# Reshaping a minibinder against a YlxP-like protein

The binder covered one face of a β-sheet in a YlxP-like protein from Pseudomonadota, a largely hydrophobic surface with polar and charged side chains around its rim. All structures and binding outcomes here were computed, so experiments might tell a different story.

Target sequence: MHILFIKLNLHIPNAHSLKEKRKQIKSLKDRLSNRFNASVAEIDMLDSWQKSVIGLCLLSTDRSYLDKQYSLIESVVFEYVELELISADREWL

Starting binder, 65 residues: SGIEVEVPGGGFKVRRIPSPDDTVFVVVALDEEGNLTANLWIILLSDLDDAPEKIREAIEEALRQ

Predicted complex (target, then binder):
């Protein structure tokens, strides 16, 4: 069993309140959780209007499968016109 | 790697991931044979008091080690 931890560093350039940022982040979190069957949380920048760090955890017996899921996760983020992906990284736990 | 702990709610593997503004814990439940299960949690240190009791206990035990 392999655990992949993914961090997404995000910018929300048009958010002008914490409420606006949280709306976009919740939408992304729900989409990622449902599509990838992942545990998802905002793990940093919680009080920032325009920045967020999202953490994801995925489990599989197949490392290659998780590598493909990582690429698909980046693709999902790019579908959000209100969000910019500053960086992404991953760590095997 | 993570720290394996045993608490009244069961066995868990706990990994601490430091970040600039908080500490992130990834917690995975272990079965009776000590293998990872599909049950996992991401808990911020700042949110520890709101975590399920067994998960909070697992994190606290891991921090003692």
């Amino acid at each position: 069993m392999h655990i992949l931890f993914i961090k997404l560093n995000l910018h929300i350039p048009n958010a002008h309140s914490l409420k606006e940022k949280r709306k976009q982040i919740k939408s992304l979190k729900d989409r990622l959780s449902n599509r990838f069957n992942a545990s998802v949380a905002e793990i940093d920048m919680l009080d920032s209007w325009q920045k967020s760090v999202i953490g994801l955890c995925l489990l599989s017996t197949d490392r290659s499968y998780l590598d493909k899921q990582y690429s698909l996760i980046e693709s999902v983020v790019f579908e959000y016109v209100e969000l910019e992906l500053i960086s992404a990284d991953r760590e095997w736990l | 790697s993570g720290i394996e702990v045993e608490v009244p709610g069961g066995g868990f593997k706990v990994r601490r991931i430091p970040s600039p503004d908080d500490t992130v814990f990834v917690v995975v439940a272990l079965d009776e044979e000590g293998n990872l299960t599909a049950n996992l949690w991401i808990i911020l240190l700042s949110d520890l008091d709101d975590a399920p009791e067994k998960i909070r206990e697992a994190i606290e035990e891991a921090l003692r080690q």

The covered surface included target I3, F5, A41, I43, C57, L59 and L93, along with the more polar K7, S39, D44 and E91. The binder met it with its second, third and fourth strands and nearby loops. Every replacement below was made in the binder.

## 1. L40N

Binder L40, on the fourth strand, made a backbone hydrogen bond to target S39 and lay against S39, C57 and L59. Once L40N was adopted, the binder was predicted to bind far more tightly. Asparagine kept the backbone bond and added a side-chain bond to target S39, while binder V28 gained contact with target L59. A polar partner for the serine hydroxyl probably explained the gain, and L40N was carried forward.

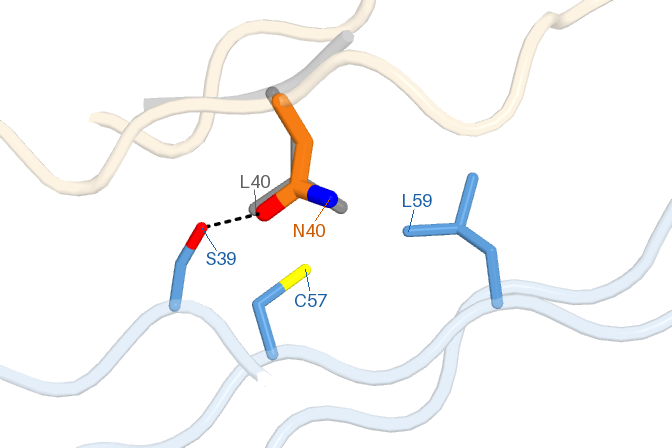
L40N beside target S39, C57 and L59, with the old side chain gray, the new one orange and target residues blue. These views use one predicted model apiece and draw its polar contacts as dashes; a bond that most other predictions lack is treated as absent in the text.

## 2. S19D + I42M

Binder S19 hydrogen-bonded to target D44, and binder I42 sat among target F5, S39, A41, L56 and C57. With S19D + I42M, predicted engagement was severely impaired relative to the best design so far. The complex could not be modelled reliably. Charge repulsion from target D44 and a poorly fitting methionine were both plausible causes.

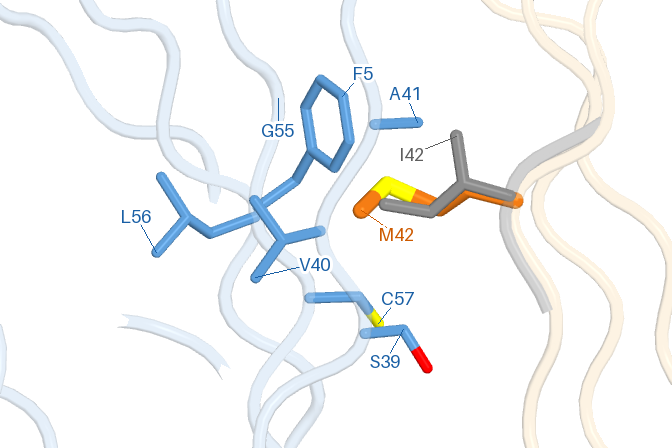
I42M laid onto the earlier design's pose, near target F5, S39, A41 and C57.

## 3. P18Y

Binder P18, on the second strand, only grazed target K7. Modelled with the target, the P18Y candidate seemed a weaker binder. Tyrosine found no lasting partner, and the contacts offered little explanation for the loss.

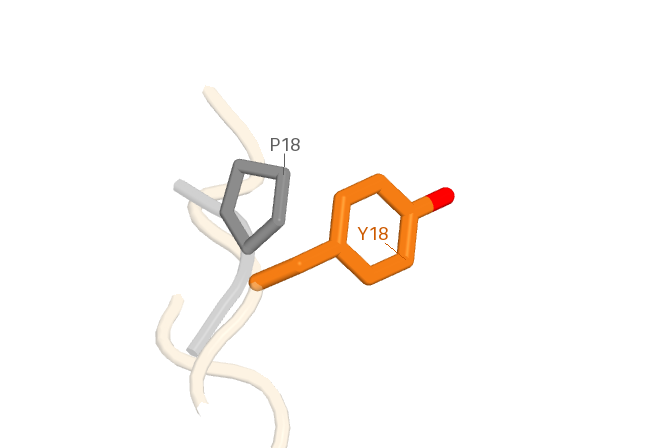
P18Y, with no target residue close enough to be drawn.

## 4. P20I + I42V

Binder loop residue P20 brushed target D44, while binder I42 lay against the sheet around target A41. When P20I + I42V was introduced, predicted binding declined sharply. Binder I20 gained a backbone hydrogen bond to target D44, but the shorter V42 no longer reached target L56 or C57. That lost packing was the likelier cause, although neither replacement was tested alone.

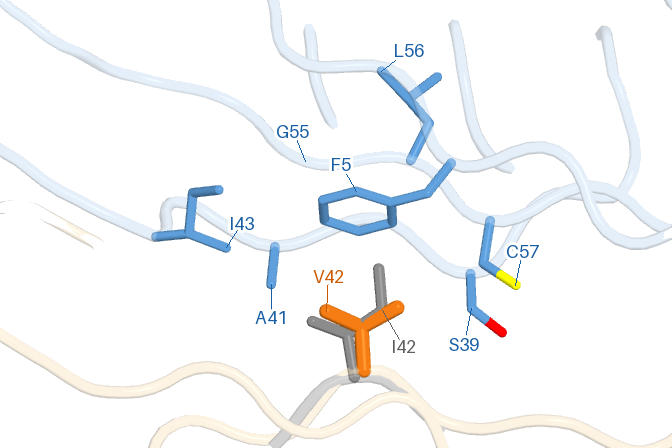
I42V among target F5, S39, A41, L56 and C57.

## 5. L36F

Binder L36 rested on target M1 and I3 from a loop. With L36F in place, the binder was expected to bind far more loosely. Phenylalanine touched the same residues, but binder V28 shifted from target L59 to I3, suggesting that the ring disturbed the neighbouring packing.

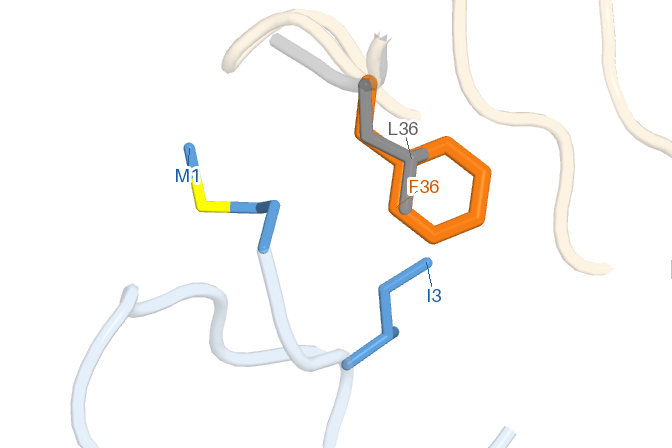
L36F beside target M1 and I3.

## 6. P18Q + N40P

Binder P18 skimmed target K7, and binder N40 hydrogen-bonded to target S39 through both backbone and side chain. Taking on P18Q + N40P impaired predicted engagement. Glutamine still hardly met target K7. Proline kept the backbone bond but lacked the side-chain bond, and binder V28 came away from target L59. This fitted a role for the asparagine amide, though P18Q may have contributed.

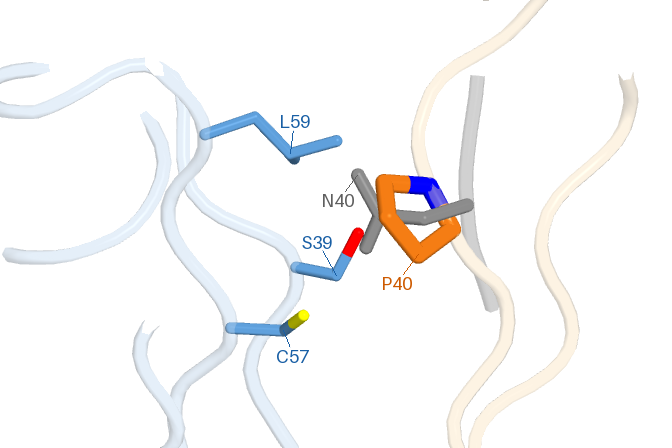
N40P beside target S39, C57 and L59.

## 7. D21E + V28R

Binder D21 sat against the like-charged target D44, and binder V28, on the third strand, touched target L59. The D21E + V28R candidate was computed to be a much weaker binder, with no dependable placement on the target. Glutamate retained the negative charge, while arginine presumably brought too much bulk and charge to a hydrophobic contact.

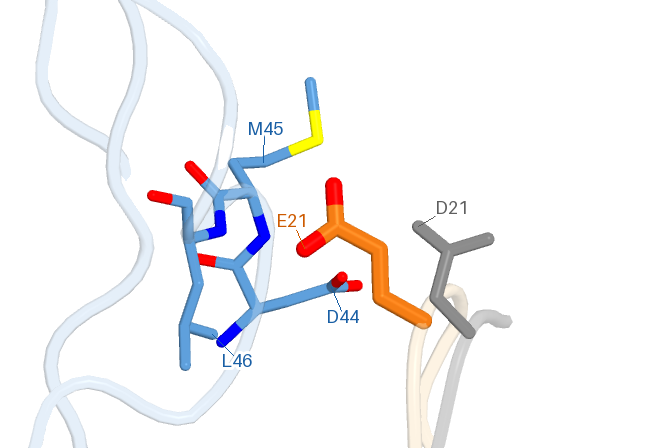
D21E laid onto the earlier design's pose, near target D44, M45 and L46.

## 8. S19M + D21R

Binder S19 and D21 both faced target D44, one offering a hydrogen bond and the other a like charge. When S19M + D21R entered the best design so far, predicted binding improved. Arginine formed a salt bridge with target D44, methionine lay across target K7 and I43, and binder V24 reached target F5. Both the charge reversal and the added packing could have helped, and both replacements were kept.

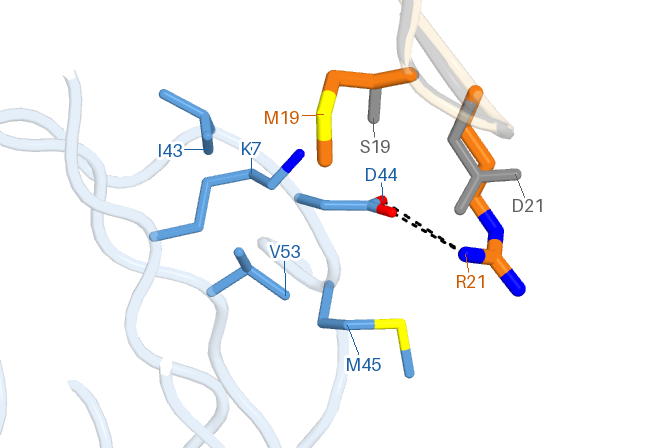
S19M + D21R near target K7, I43 and D44.

## 9. V28S

Binder V28 still leaned on target L59. The V28S candidate was predicted to bind far more loosely. Serine left that leucine and only grazed target I3, and binder N40 lost its side-chain bond to target S39. Valine therefore seemed to supply hydrophobic contact while also supporting the adjacent strand.

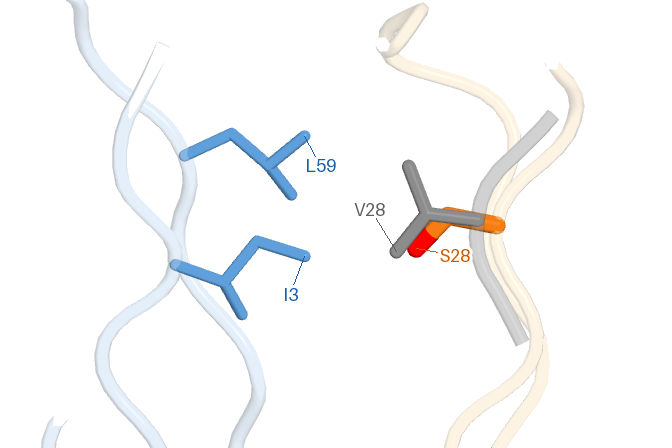
V28S near target I3 and L59.

## 10. R21Y + L36V

Binder R21 paired with target D44, and binder L36 covered target M1 and I3. With R21Y + L36V, modelled engagement was greatly impaired. Tyrosine made no stable contact, valine reached only target M1, and binder V28 lost target L59. The missing salt bridge, the thinner packing or both could have been responsible.

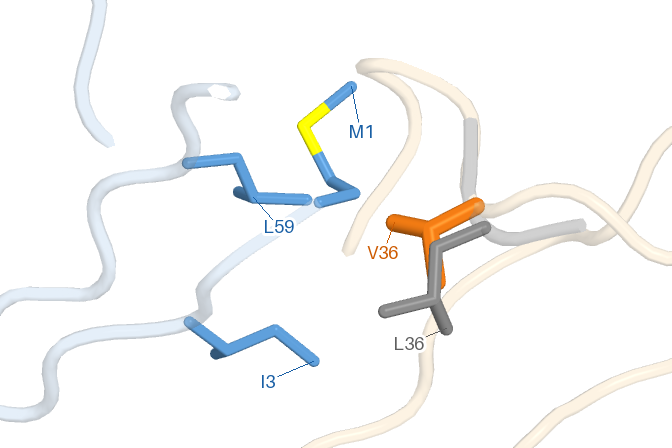
L36V near target M1, I3 and L59.

## 11. K13L + L44N

Binder K13 lay against target I3, and binder L44 against target I43. In the modelled complex, the K13L + L44N candidate seemed to bind about as well as before. Binder L13 scarcely reached target I3, while N44 stayed against target I43 and hydrogen-bonded to its backbone. Small gains and losses may have cancelled, and neither replacement was kept.

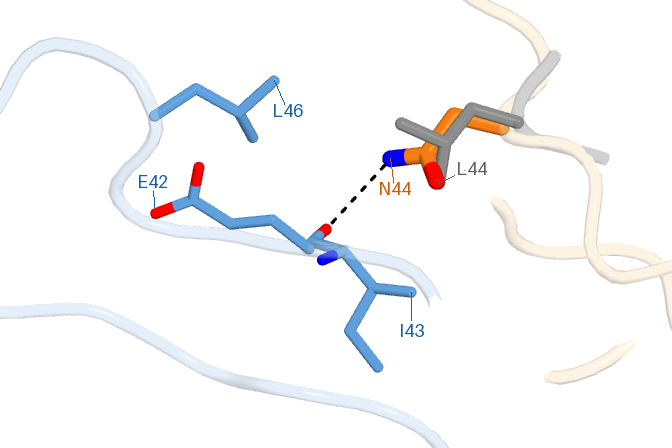
L44N beside target E42, I43 and L46.

## 12. M19V

Binder M19, on the second strand, spanned target K7 and I43. When M19V was introduced, predicted binding declined. Valine lost target K7 and only brushed I43 and D44, so methionine's longer reach probably mattered.

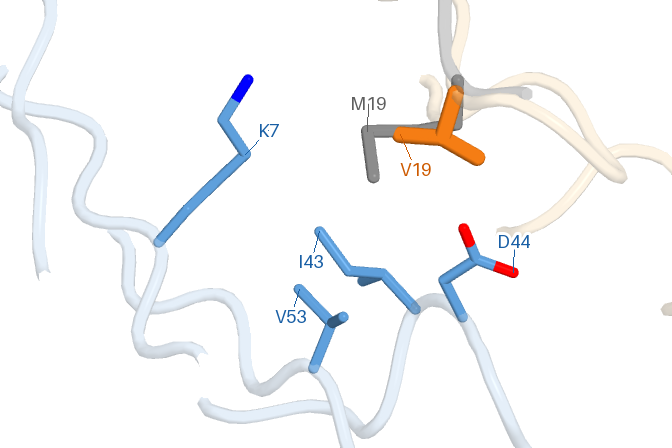
M19V near target K7, I43, D44 and V53.

## 13. A38Q

Binder A38, in the loop before the fourth strand, made only glancing contact with target L59. Once A38Q was adopted, the binder was expected to bind more tightly. Glutamine hydrogen-bonded to the backbone of target L59, which alanine's methyl group could not do. That bond likely anchored the loop, and A38Q was carried forward.

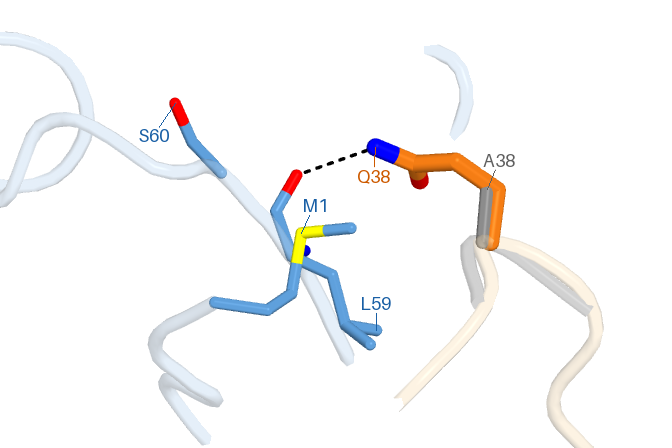
A38Q near target M1, L59 and S60.

## 14. I42S

Binder I42, on the fourth strand, was nestled among target F5, S39, V40, A41, L56 and C57. With I42S, predicted engagement was severely impaired, and no trustworthy binding arrangement emerged. A small polar side chain presumably left this mostly hydrophobic patch unfilled.

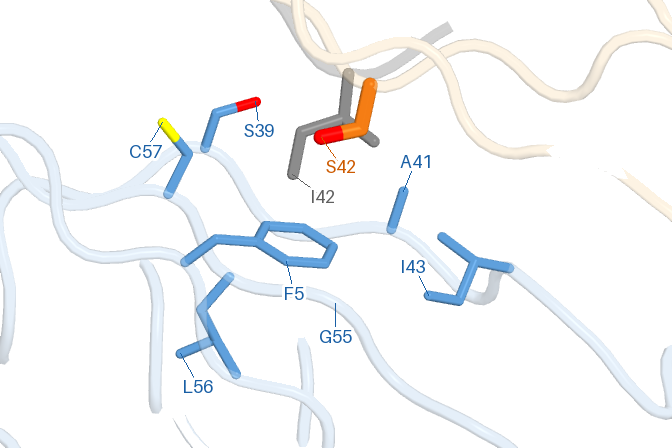
I42S with target F5, S39, A41, L56 and C57.

## 15. I3V + R15F

Binder I3, on the first strand, had no lasting target contact, while binder R15 formed a salt bridge with target E91 and touched L93. Modelled with the target, the I3V + R15F candidate appeared a stronger binder. Binder V3 remained off the interface, and F15 gave up the salt bridge to lie against target I3 and L93. Aromatic packing may have been worth more than an ion pair at the rim, although R15F was never tested alone. Both replacements were kept.

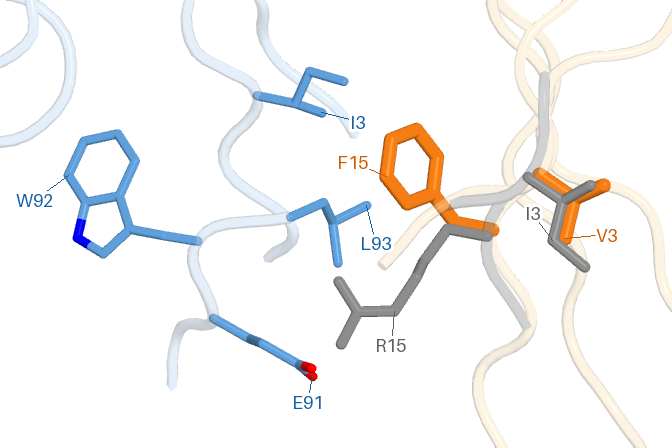
I3V + R15F, with target I3, E91, W92 and L93.

## 16. L36K + I42F

Binder L36 touched target M1 and I3, and binder I42 covered the patch around target A41 and C57. When L36K + I42F was introduced, predicted binding fell steeply. Lysine kept leucine's partners and hydrogen-bonded to the backbone of target M1. Phenylalanine gained target F5, I43 and G55 but lost V40 and C57. Meanwhile binder V24 and V26 left target F5, and binder Q38 lost its bond to target L59. The ring may have wedged the sheets apart, though lysine could have shared the blame.

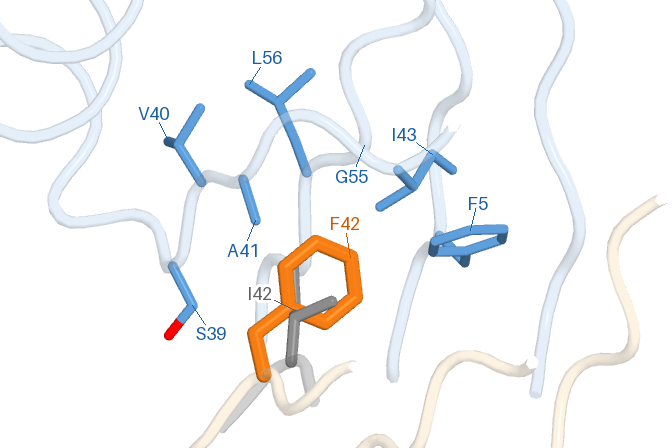
I42F among target F5, S39, A41, I43, G55 and L56.

## 17. L44M

Binder L44 rested against target I43 and L46. With L44M in place, the binder was predicted to bind much as before. Methionine kept the same partners, suggesting a tolerant position, although binder V24 lost contact with target F5. The replacement was not kept.

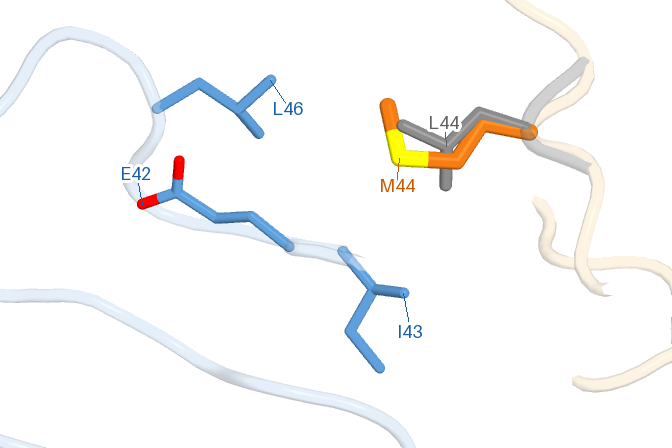
L44M beside target E42, I43 and L46.

## The final design and what the target favored

The best design overall was candidate 15, carrying I3V + R15F + S19M + D21R + A38Q + L40N. Its interface was modelled with confidence, and it was predicted to bind far better than the starting design.

Final sequence: SGVEVEVPGGGFKVFRIPMPRDTVFVVVALDEEGNLTQNNWIILLSDLDDAPEKIREAIEEALRQ

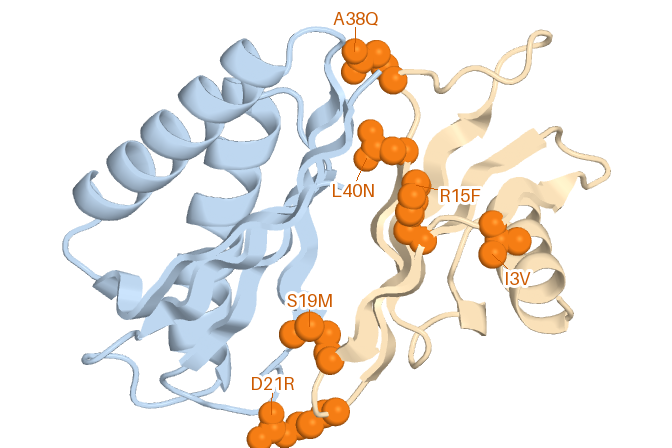
The final complex, with the target pale blue, the binder pale orange and side chains that differ from the start as orange spheres.

The predictions favored hydrophobic side chains closely matched in size to the target's sheet: binder I42 over target A41, L56 and C57, binder V28 against target L59, and binder L36 on target M1 and I3. Every candidate that altered one of these fared far worse, though several carried a second replacement. Binder I17, V24 and V26 completed the packing around target F5 but were never varied.

Around that core, the predictions favored amides at binder positions 40 and 38, hydrogen-bonding to target S39 and the L59 backbone respectively, and a long nonpolar side chain at binder 19. Evidence from paired replacements also supported a positive charge at binder 21, facing target D44, and an aromatic ring at binder 15, against target I3 and L93. Binder position 44 appeared permissive. The predictions argued against acidic residues near target D44, against replacing binder P18, and above all against shrinking, enlarging or adding polarity to the core side chains tested, even when a candidate gained new contacts in the process.